# Changing a minibinder against a Maricaulis P-II protein

The target is a nitrogen regulatory protein of the P-II family from Maricaulis.

Target sequence: MTGWKTCLRVELEVDAVQVDQVETRIEALGVTGWIVLSAHSGRSADGRWSRAGQVTASGRRMLVVFTITTALAETIRDALQDEMVRLNGEIVTYPVMTP

Starting minibinder sequence: SDDSPNYRVERVFPLLDDHGLAAERHKATGGLRMRIILEDGRKVDARDYLREHPEFRELVREVLEKHRGENPEIDRVLEEVLAN

Structure prediction before any mutation:
């Protein structure tokens, strides 16, 4: 993969009511672009599921997705790890290659 | 490795060459410090780094001037870092 570099893809799973707070937070951490995806349907760890994207009692579950450089990876993970627990959310990261 | 569990990252300003400028807040005292995020992800004290790498001083000054007024406390700490 000549010319491609390793980056970190970050996915933040939260309830819809928390998306504005999360967007404000990642912008403060230097993230300049992201997308927000709405879950069509799903099932929580306690076995609850819903149609039309309402996955929890708190409403529609959302993903906030972005990519960061490896230099920022540890800082972003550390900054968000405890916050996502407090929000009853999840953070998943994985390496990707980008041009 | 950085064992500073008493701070949380409040703000990051991207810099050139895959560096970053992080404002970190002390969880107990509320004090604010500035660190440089290196290209390999390590963080070092910003005042010390700029002393050893004066070419980065203009980049940090550009961050201060671009963001001045957004957070007066960050403004003040950046001015202190640049004063040395």
């Amino acid at each position: 993969m000549t010319g491609w570099k390793t980056c970190l893809r970050v996915e933040l799973e939260v309830d819809a009511v928390q998306v504005d707070q999360v967007e404000t937070r990642i912008e403060a951490l230097g993230v300049t672009g992201w997308i927000v995806l709405s879950a069509h349907s799903g099932r929580s760890a306690d076995g609850r599921w819903s149609r039309a994207g309402q996955v929890t009692a708190s409403g529609r579950r959302m993903l906030v997705v972005f990519t960061i450089t490896t230099a920022l990876a540890e800082t972003i993970r550390d900054a968000l790890q405890d916050e996502m627990v407090r929000l009853n959310g999840e953070i998943v990261t994985y390496p990707v290659m980008t041009p | 490795s950085d064992d500073s569990p008493n701070y949380r990252v409040e703000r990051v300003f991207p810099l050139l060459d895959d560096h970053g400028l992080a404002a970190e807040r002390h969880k107990a005292t509320g004090g604010l410090r500035m660190r440089i995020i290196l290209e390999d992800g390590r963080k070092v004290d910003a005042r010390d780094y700029l002393r050893e790498h004066p070419e980065f001083r203009e980049l940090v000054r550009e961050v201060l001037e671009k963001h001045r007024g957004e957070n007066p406390e960050i403004d003040r700490v950046l001015e202190e870092v640049l004063a040395n």

Nothing here was tested at the bench: all structures and effects on binding are computed predictions.

## E10D

With E10D, predicted binding is greatly reduced relative to the starting design, our first reference. Glu10 lies in the binder's first strand, where its backbone forms a hydrogen bond with Arg25, a helix residue of the target. The mutant has no reliable placement on the target. Aspartate keeps the charge but is shorter and less suited to strands, so it may disturb the backbone that makes this bond.

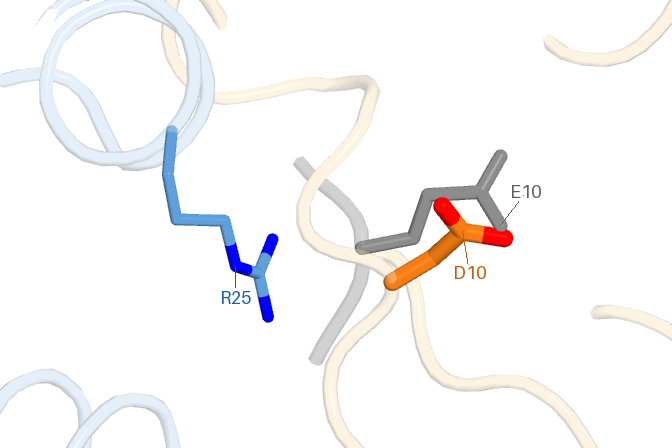
E10D beside target Arg25, with the mutant overlaid on the reference pose, the old side chain in gray, the new one in orange and target residues in blue. These views use one predicted model apiece and draw its polar contacts as dashes; some don't hold up in repeat predictions, and the text doesn't count them.

## V12I

V12I is predicted to be highly damaging. In the same strand, binder Val12 makes a backbone-to-backbone hydrogen bond with target Ala28 and rests against target Leu29. With isoleucine, the binding arrangement becomes uncertain. Both side chains are branched and nonpolar, which suggests that even a little extra bulk is hard to fit where the backbones come so close.

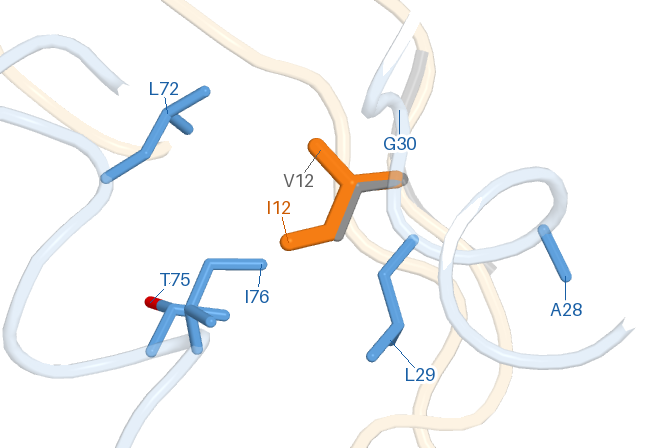
V12I overlaid on the reference pose, with target Ala28, Leu29, Gly30, Leu72, Thr75 and Ile76.

## E10W

The modelled interface improves greatly with E10W. Binder Trp10 keeps the backbone hydrogen bond to target Arg25 that glutamate made, and nearby binder Val12 gains a contact with target Leu72. A negative charge is evidently unnecessary here, despite the neighboring arginine. Tryptophan suits strands and may help seat this one more snugly, although no new contact is attributed to the ring itself. This mutant becomes the reference, and Trp10 is carried forward.

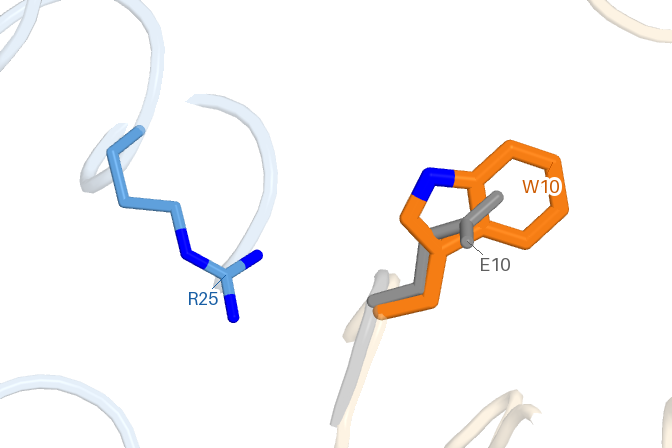
E10W shown with target Arg25.

## H19I

H19I is computed to be strongly unfavorable. His19, in the binder's second strand, only grazes target Ala71 and Leu72, yet the isoleucine mutant cannot be positioned with confidence. Such slight contacts do not explain the loss. The polar ring may instead matter to the binder's own structure.

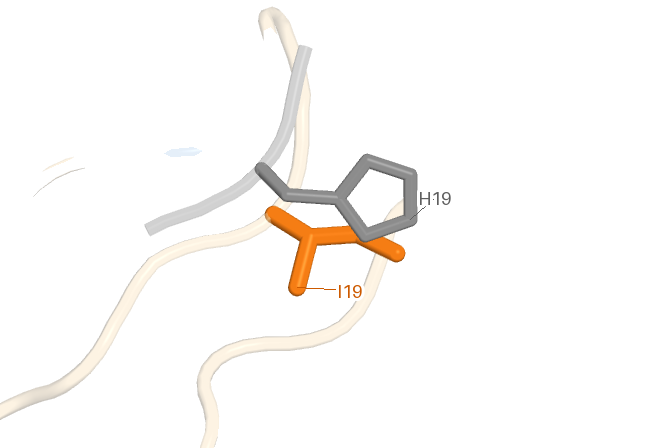
H19I, with no target residue near enough to be drawn.

## L38I

For L38I, the modelled interface deteriorates sharply. Leucine and isoleucine at this position in the binder's third strand both just brush target Ala71. The differences appear elsewhere: binder Arg11 loses its hydrogen bond to the backbone of target Ala28, and binder Val12 loses contact with target Leu72. Moving the side chain's branch closer to the backbone may shift how the binder's strands sit. The reference keeps Leu38.

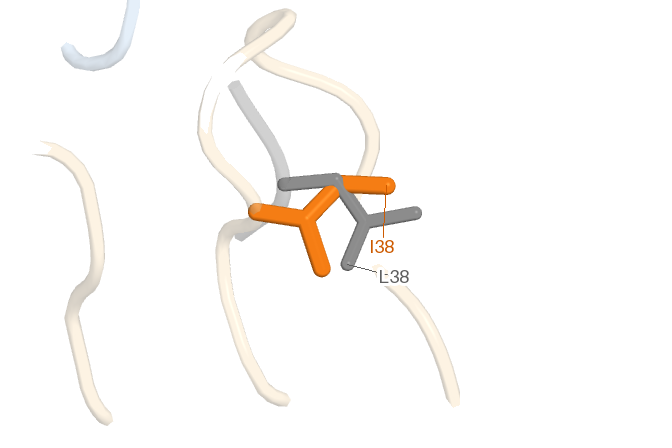
L38I, with no target residue close enough to appear.

## D17Q

Predicted binding is much reduced by D17Q. Asp17 sits in a binder loop and makes only glancing contact with Thr69, in a target loop. With the longer, neutral glutamine, no dependable complex emerges. Aspartate often stabilizes turns by bonding to nearby backbone, which could matter here, but the target contact alone explains little.

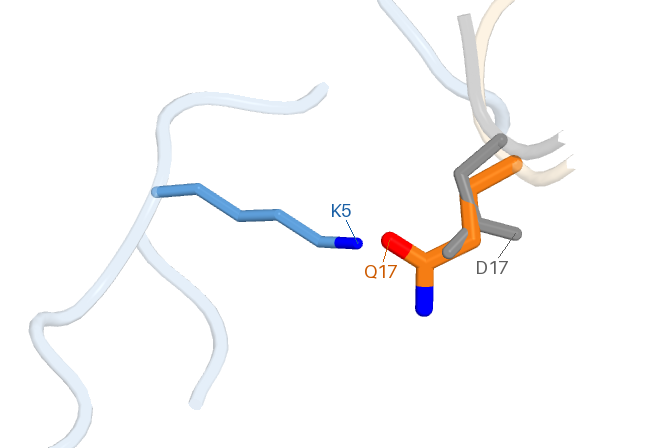
D17Q shown with target Lys5.

## R11E

The charge reversal R11E is predicted to be severely damaging. Arg11, in the binder's first strand, lies against target Ala28 and hydrogen-bonds to its backbone. The glutamate mutant has no well-defined position on the target. Glutamate is shorter and cannot donate a hydrogen bond to a backbone carbonyl, so it probably suits this patch of helix less well in both reach and polarity.

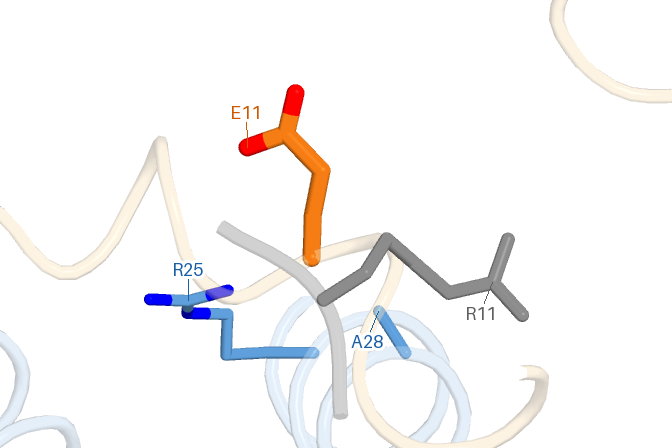
R11E overlaid on the reference pose, with target Arg25 and Ala28.

## I37V

I37V is computed to be unfavorable, by a clear but more moderate margin. From the binder's third strand, Ile37 touches both Leu72 and Thr75 on a target helix. Valine retains the Leu72 contact but no longer reaches Thr75. The likely cost is less complete nonpolar packing across this helix face, and the reference keeps Ile37.

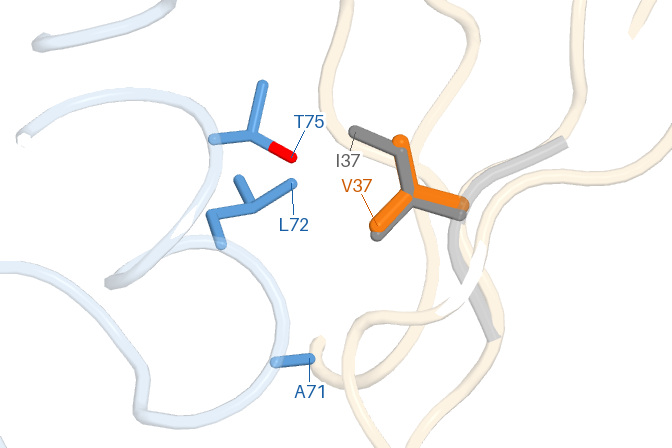
I37V shown with target Ala71, Leu72 and Thr75.

## H19F

With H19F, the modelled interface deteriorates markedly. Binder His19 skims target Ala71 and Leu72, whereas phenylalanine skims only Leu72. That small difference hardly accounts for the result. Since both a branched and an aromatic nonpolar replacement fare poorly, histidine's polarity or particular shape may be what counts.

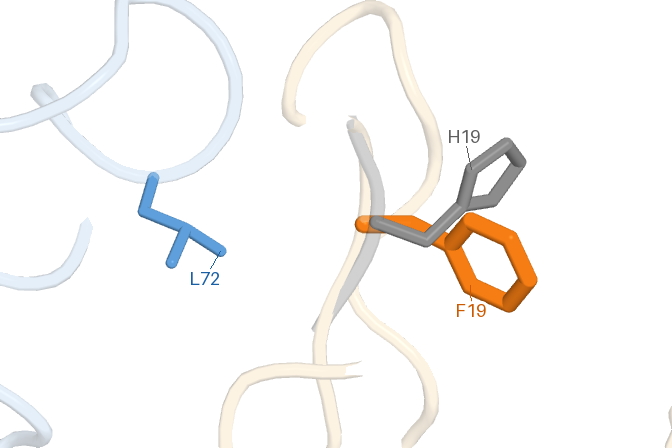
H19F shown with target Leu72.

## D2E

D2E is predicted to be very damaging. The position is in a loop at the binder's N-terminus, and neither aspartate nor glutamate maintains contact with the target. The charge is the same, and the contacts offer no explanation. A conservative change outside the interface can still move a prediction a long way.

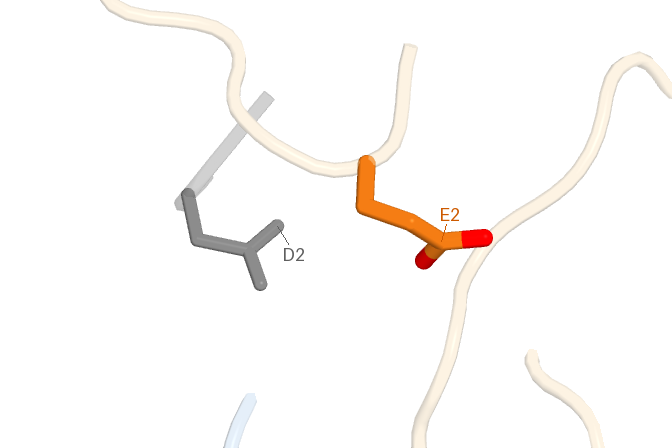
D2E, with the reference binder overlaid on the mutant pose and no target residue near enough to be drawn.

## V12N

Predicted binding is sharply reduced in the V12N mutant. In the current reference, binder Val12 forms backbone hydrogen bonds with target Ala28 and Gly30 while nestling against target Leu29 and Leu72. Asparagine leaves the docking unresolved. Its polar amide is probably a poor partner for the leucines, and it favors strands less than valine does. Together with V12I, this suggests that the site selects for both size and nonpolar character.

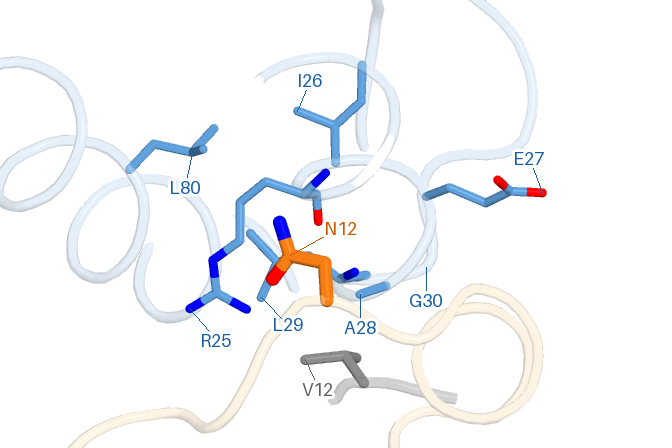
V12N overlaid on the reference pose, with target Arg25, Ile26, Glu27, Ala28, Leu29, Gly30 and Leu80.

## P14A

The change P14A is computed to be highly unfavorable. Pro14, further along the binder's first strand, lies against target Gly30, in a loop, and target Leu72. The alanine mutant finds no trustworthy orientation. Proline's ring supplies a compact nonpolar surface and restricts the backbone, and alanine probably gives up some of both benefits.

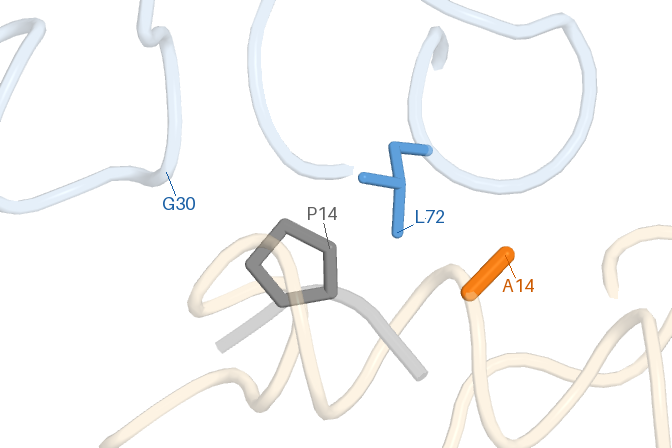
P14A overlaid on the reference pose, with target Gly30 and Leu72.

## P14D

The modelled interface also deteriorates greatly with P14D. Binder Pro14's contacts with target Gly30 and Leu72 give way to an uncertain complex. Besides removing the ring, aspartate brings a charge to a spot where neither glycine nor leucine has a side chain able to compensate for it.

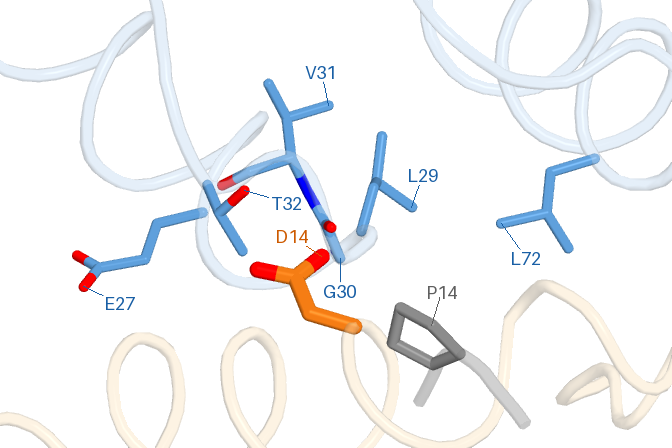
P14D overlaid on the reference pose, with target Glu27, Leu29, Gly30, Val31, Thr32 and Leu72.

## P14E

P14E is predicted to be strongly damaging. Where proline holds the binder against target Gly30 and Leu72, glutamate yields no convincing fit. Its longer chain could carry the charge further toward water than aspartate can, but it is flexible and presumably cannot reproduce the shape of the ring.

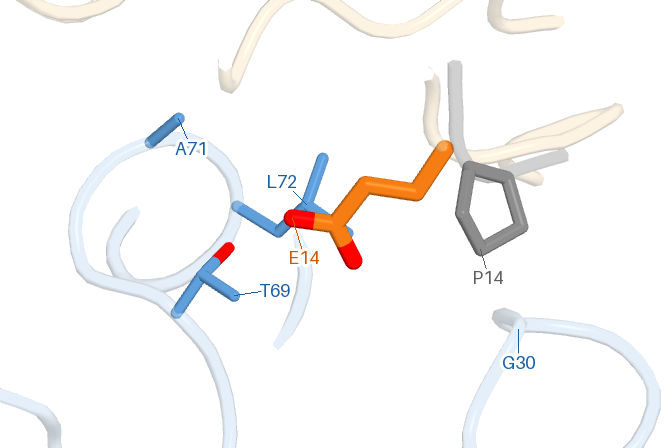
P14E overlaid on the reference pose, with target Gly30, Thr69, Ala71 and Leu72.

## R11N

With R11N, predicted binding is heavily reduced. Binder Arg11 both touches target Ala28 and bonds to its backbone, while the asparagine mutant cannot be reliably docked. Asparagine is neutral and can donate hydrogen bonds, so the acidic charge in R11E is unlikely to be the whole story. Both replacements lack arginine's length and positive charge, and either feature could matter.

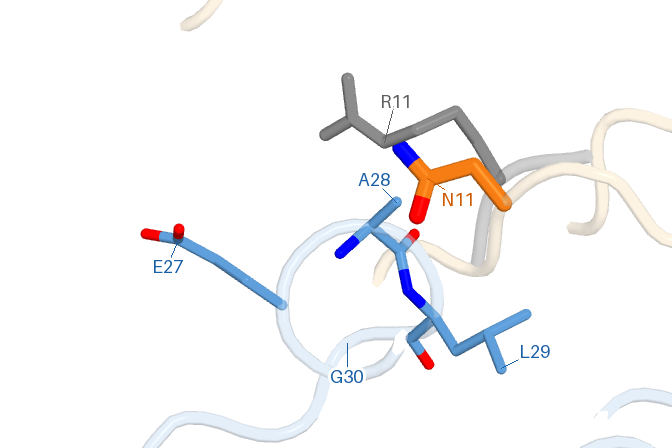
R11N overlaid on the reference pose, with target Glu27, Ala28, Leu29 and Gly30.

## P14I

P14I is computed to be very unfavorable. Isoleucine is nonpolar and might seem able to take over binder Pro14's contacts with target Gly30 and Leu72, yet the mutant's position is again in doubt. With small, acidic and larger nonpolar replacements all faring poorly, the simplest inference is that proline's shape or backbone constraint is needed.

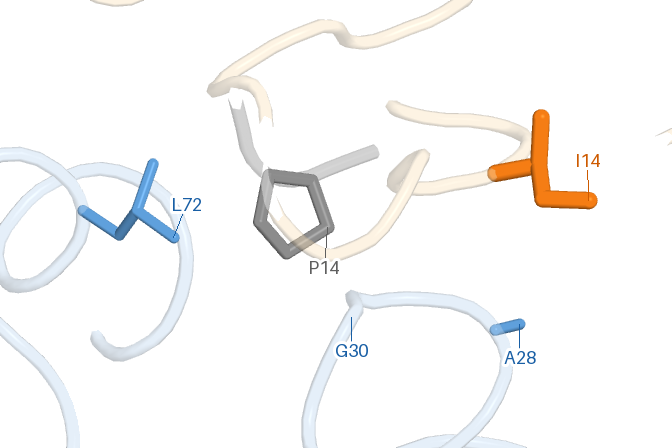
P14I overlaid on the reference pose, with target Ala28, Gly30 and Leu72.

## I37M

For I37M, the modelled interface deteriorates severely. Binder Ile37 spans target Leu72 and Thr75, but methionine produces no settled arrangement. It is nonpolar and long enough, though unbranched and more flexible. Taken with I37V, this suggests that the position needs both the reach of isoleucine and its firm, branched shape.

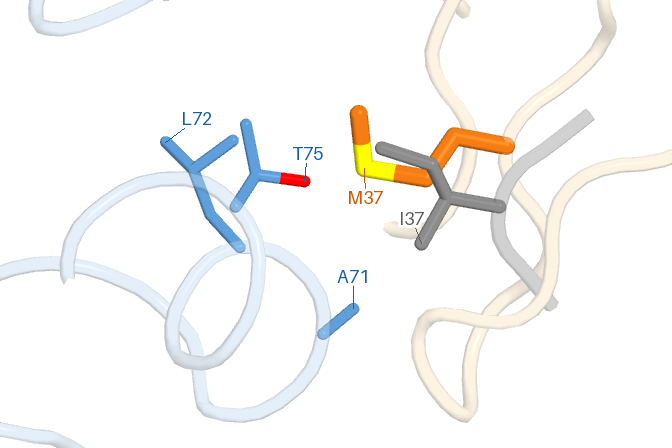
I37M shown with target Ala71, Leu72 and Thr75.

## L16G

L16G is predicted to be clearly advantageous. Neither leucine nor glycine in this binder loop has a lasting contact with the target. Elsewhere, binder Arg11 loses its hydrogen bond to the backbone of target Ala28, so that bond is not essential to a favorable prediction. The contacts do not explain the gain, though glycine may let the loop after the first strand turn with less strain. This mutant becomes the reference.

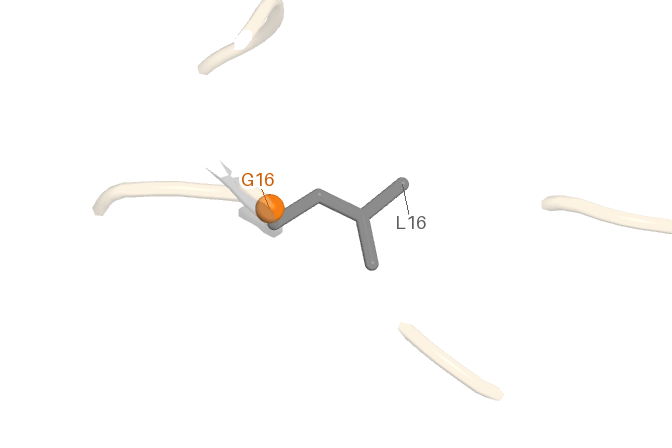
L16G, with no target residue within drawing range.

## The final design

The best design overall is E10W/L16G. Its predicted binding is greatly improved over the start, and its interface is modelled with confidence.

Final sequence: SDDSPNYRVWRVFPLGDDHGLAAERHKATGGLRMRIILEDGRKVDARDYLREHPEFRELVREVLEKHRGENPEIDRVLEEVLAN

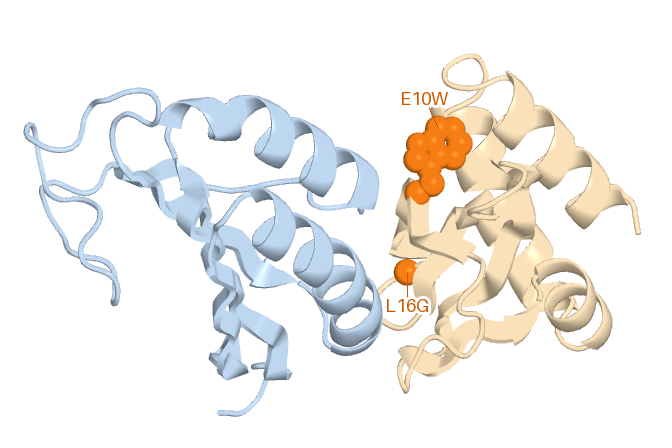
The whole final complex, with the target in pale blue, the binder in pale orange and the side chains that differ from the start as orange spheres.

## What this target wants from a binder

The predictions favor a binder strand laid along the target's helix and loop from Arg25 to Gly30, together with nonpolar contacts to Leu72 and Thr75 on another target helix. The binder's backbone does much of the polar work: Val9 and Trp10 bond through it to target Arg25, and Val12 to the backbone of target Ala28 and Gly30.

Among the binder's side chains, the predictions favor tryptophan over an acid at position 10 and a long, basic arginine at 11, against target Ala28. Position 12 prefers a small, branched, nonpolar valine that meets target Leu29 and Leu72. Position 14 prefers rigid proline against target Leu72, and position 37 an isoleucine that reaches both Leu72 and Thr75. Binder Val9 also touches target Thr75, and binder Lys43 hydrogen-bonds to it, though neither was varied. Binder Arg8 remains near target Arg25, a potential repulsion that was also left untested.

Away from these contacts, the predictions favor glycine at binder position 16 and keeping Asp2, Asp17, His19 and Leu38, for reasons that are less clear. They argue against extra bulk or polarity at 12, shorter acidic or amide side chains at 11, replacing the proline at 14, and a shorter or more flexible residue at 37. They also caution against assuming that a similar side chain is a safe one, since E10D, V12I and L38I are all computed to be strongly unfavorable.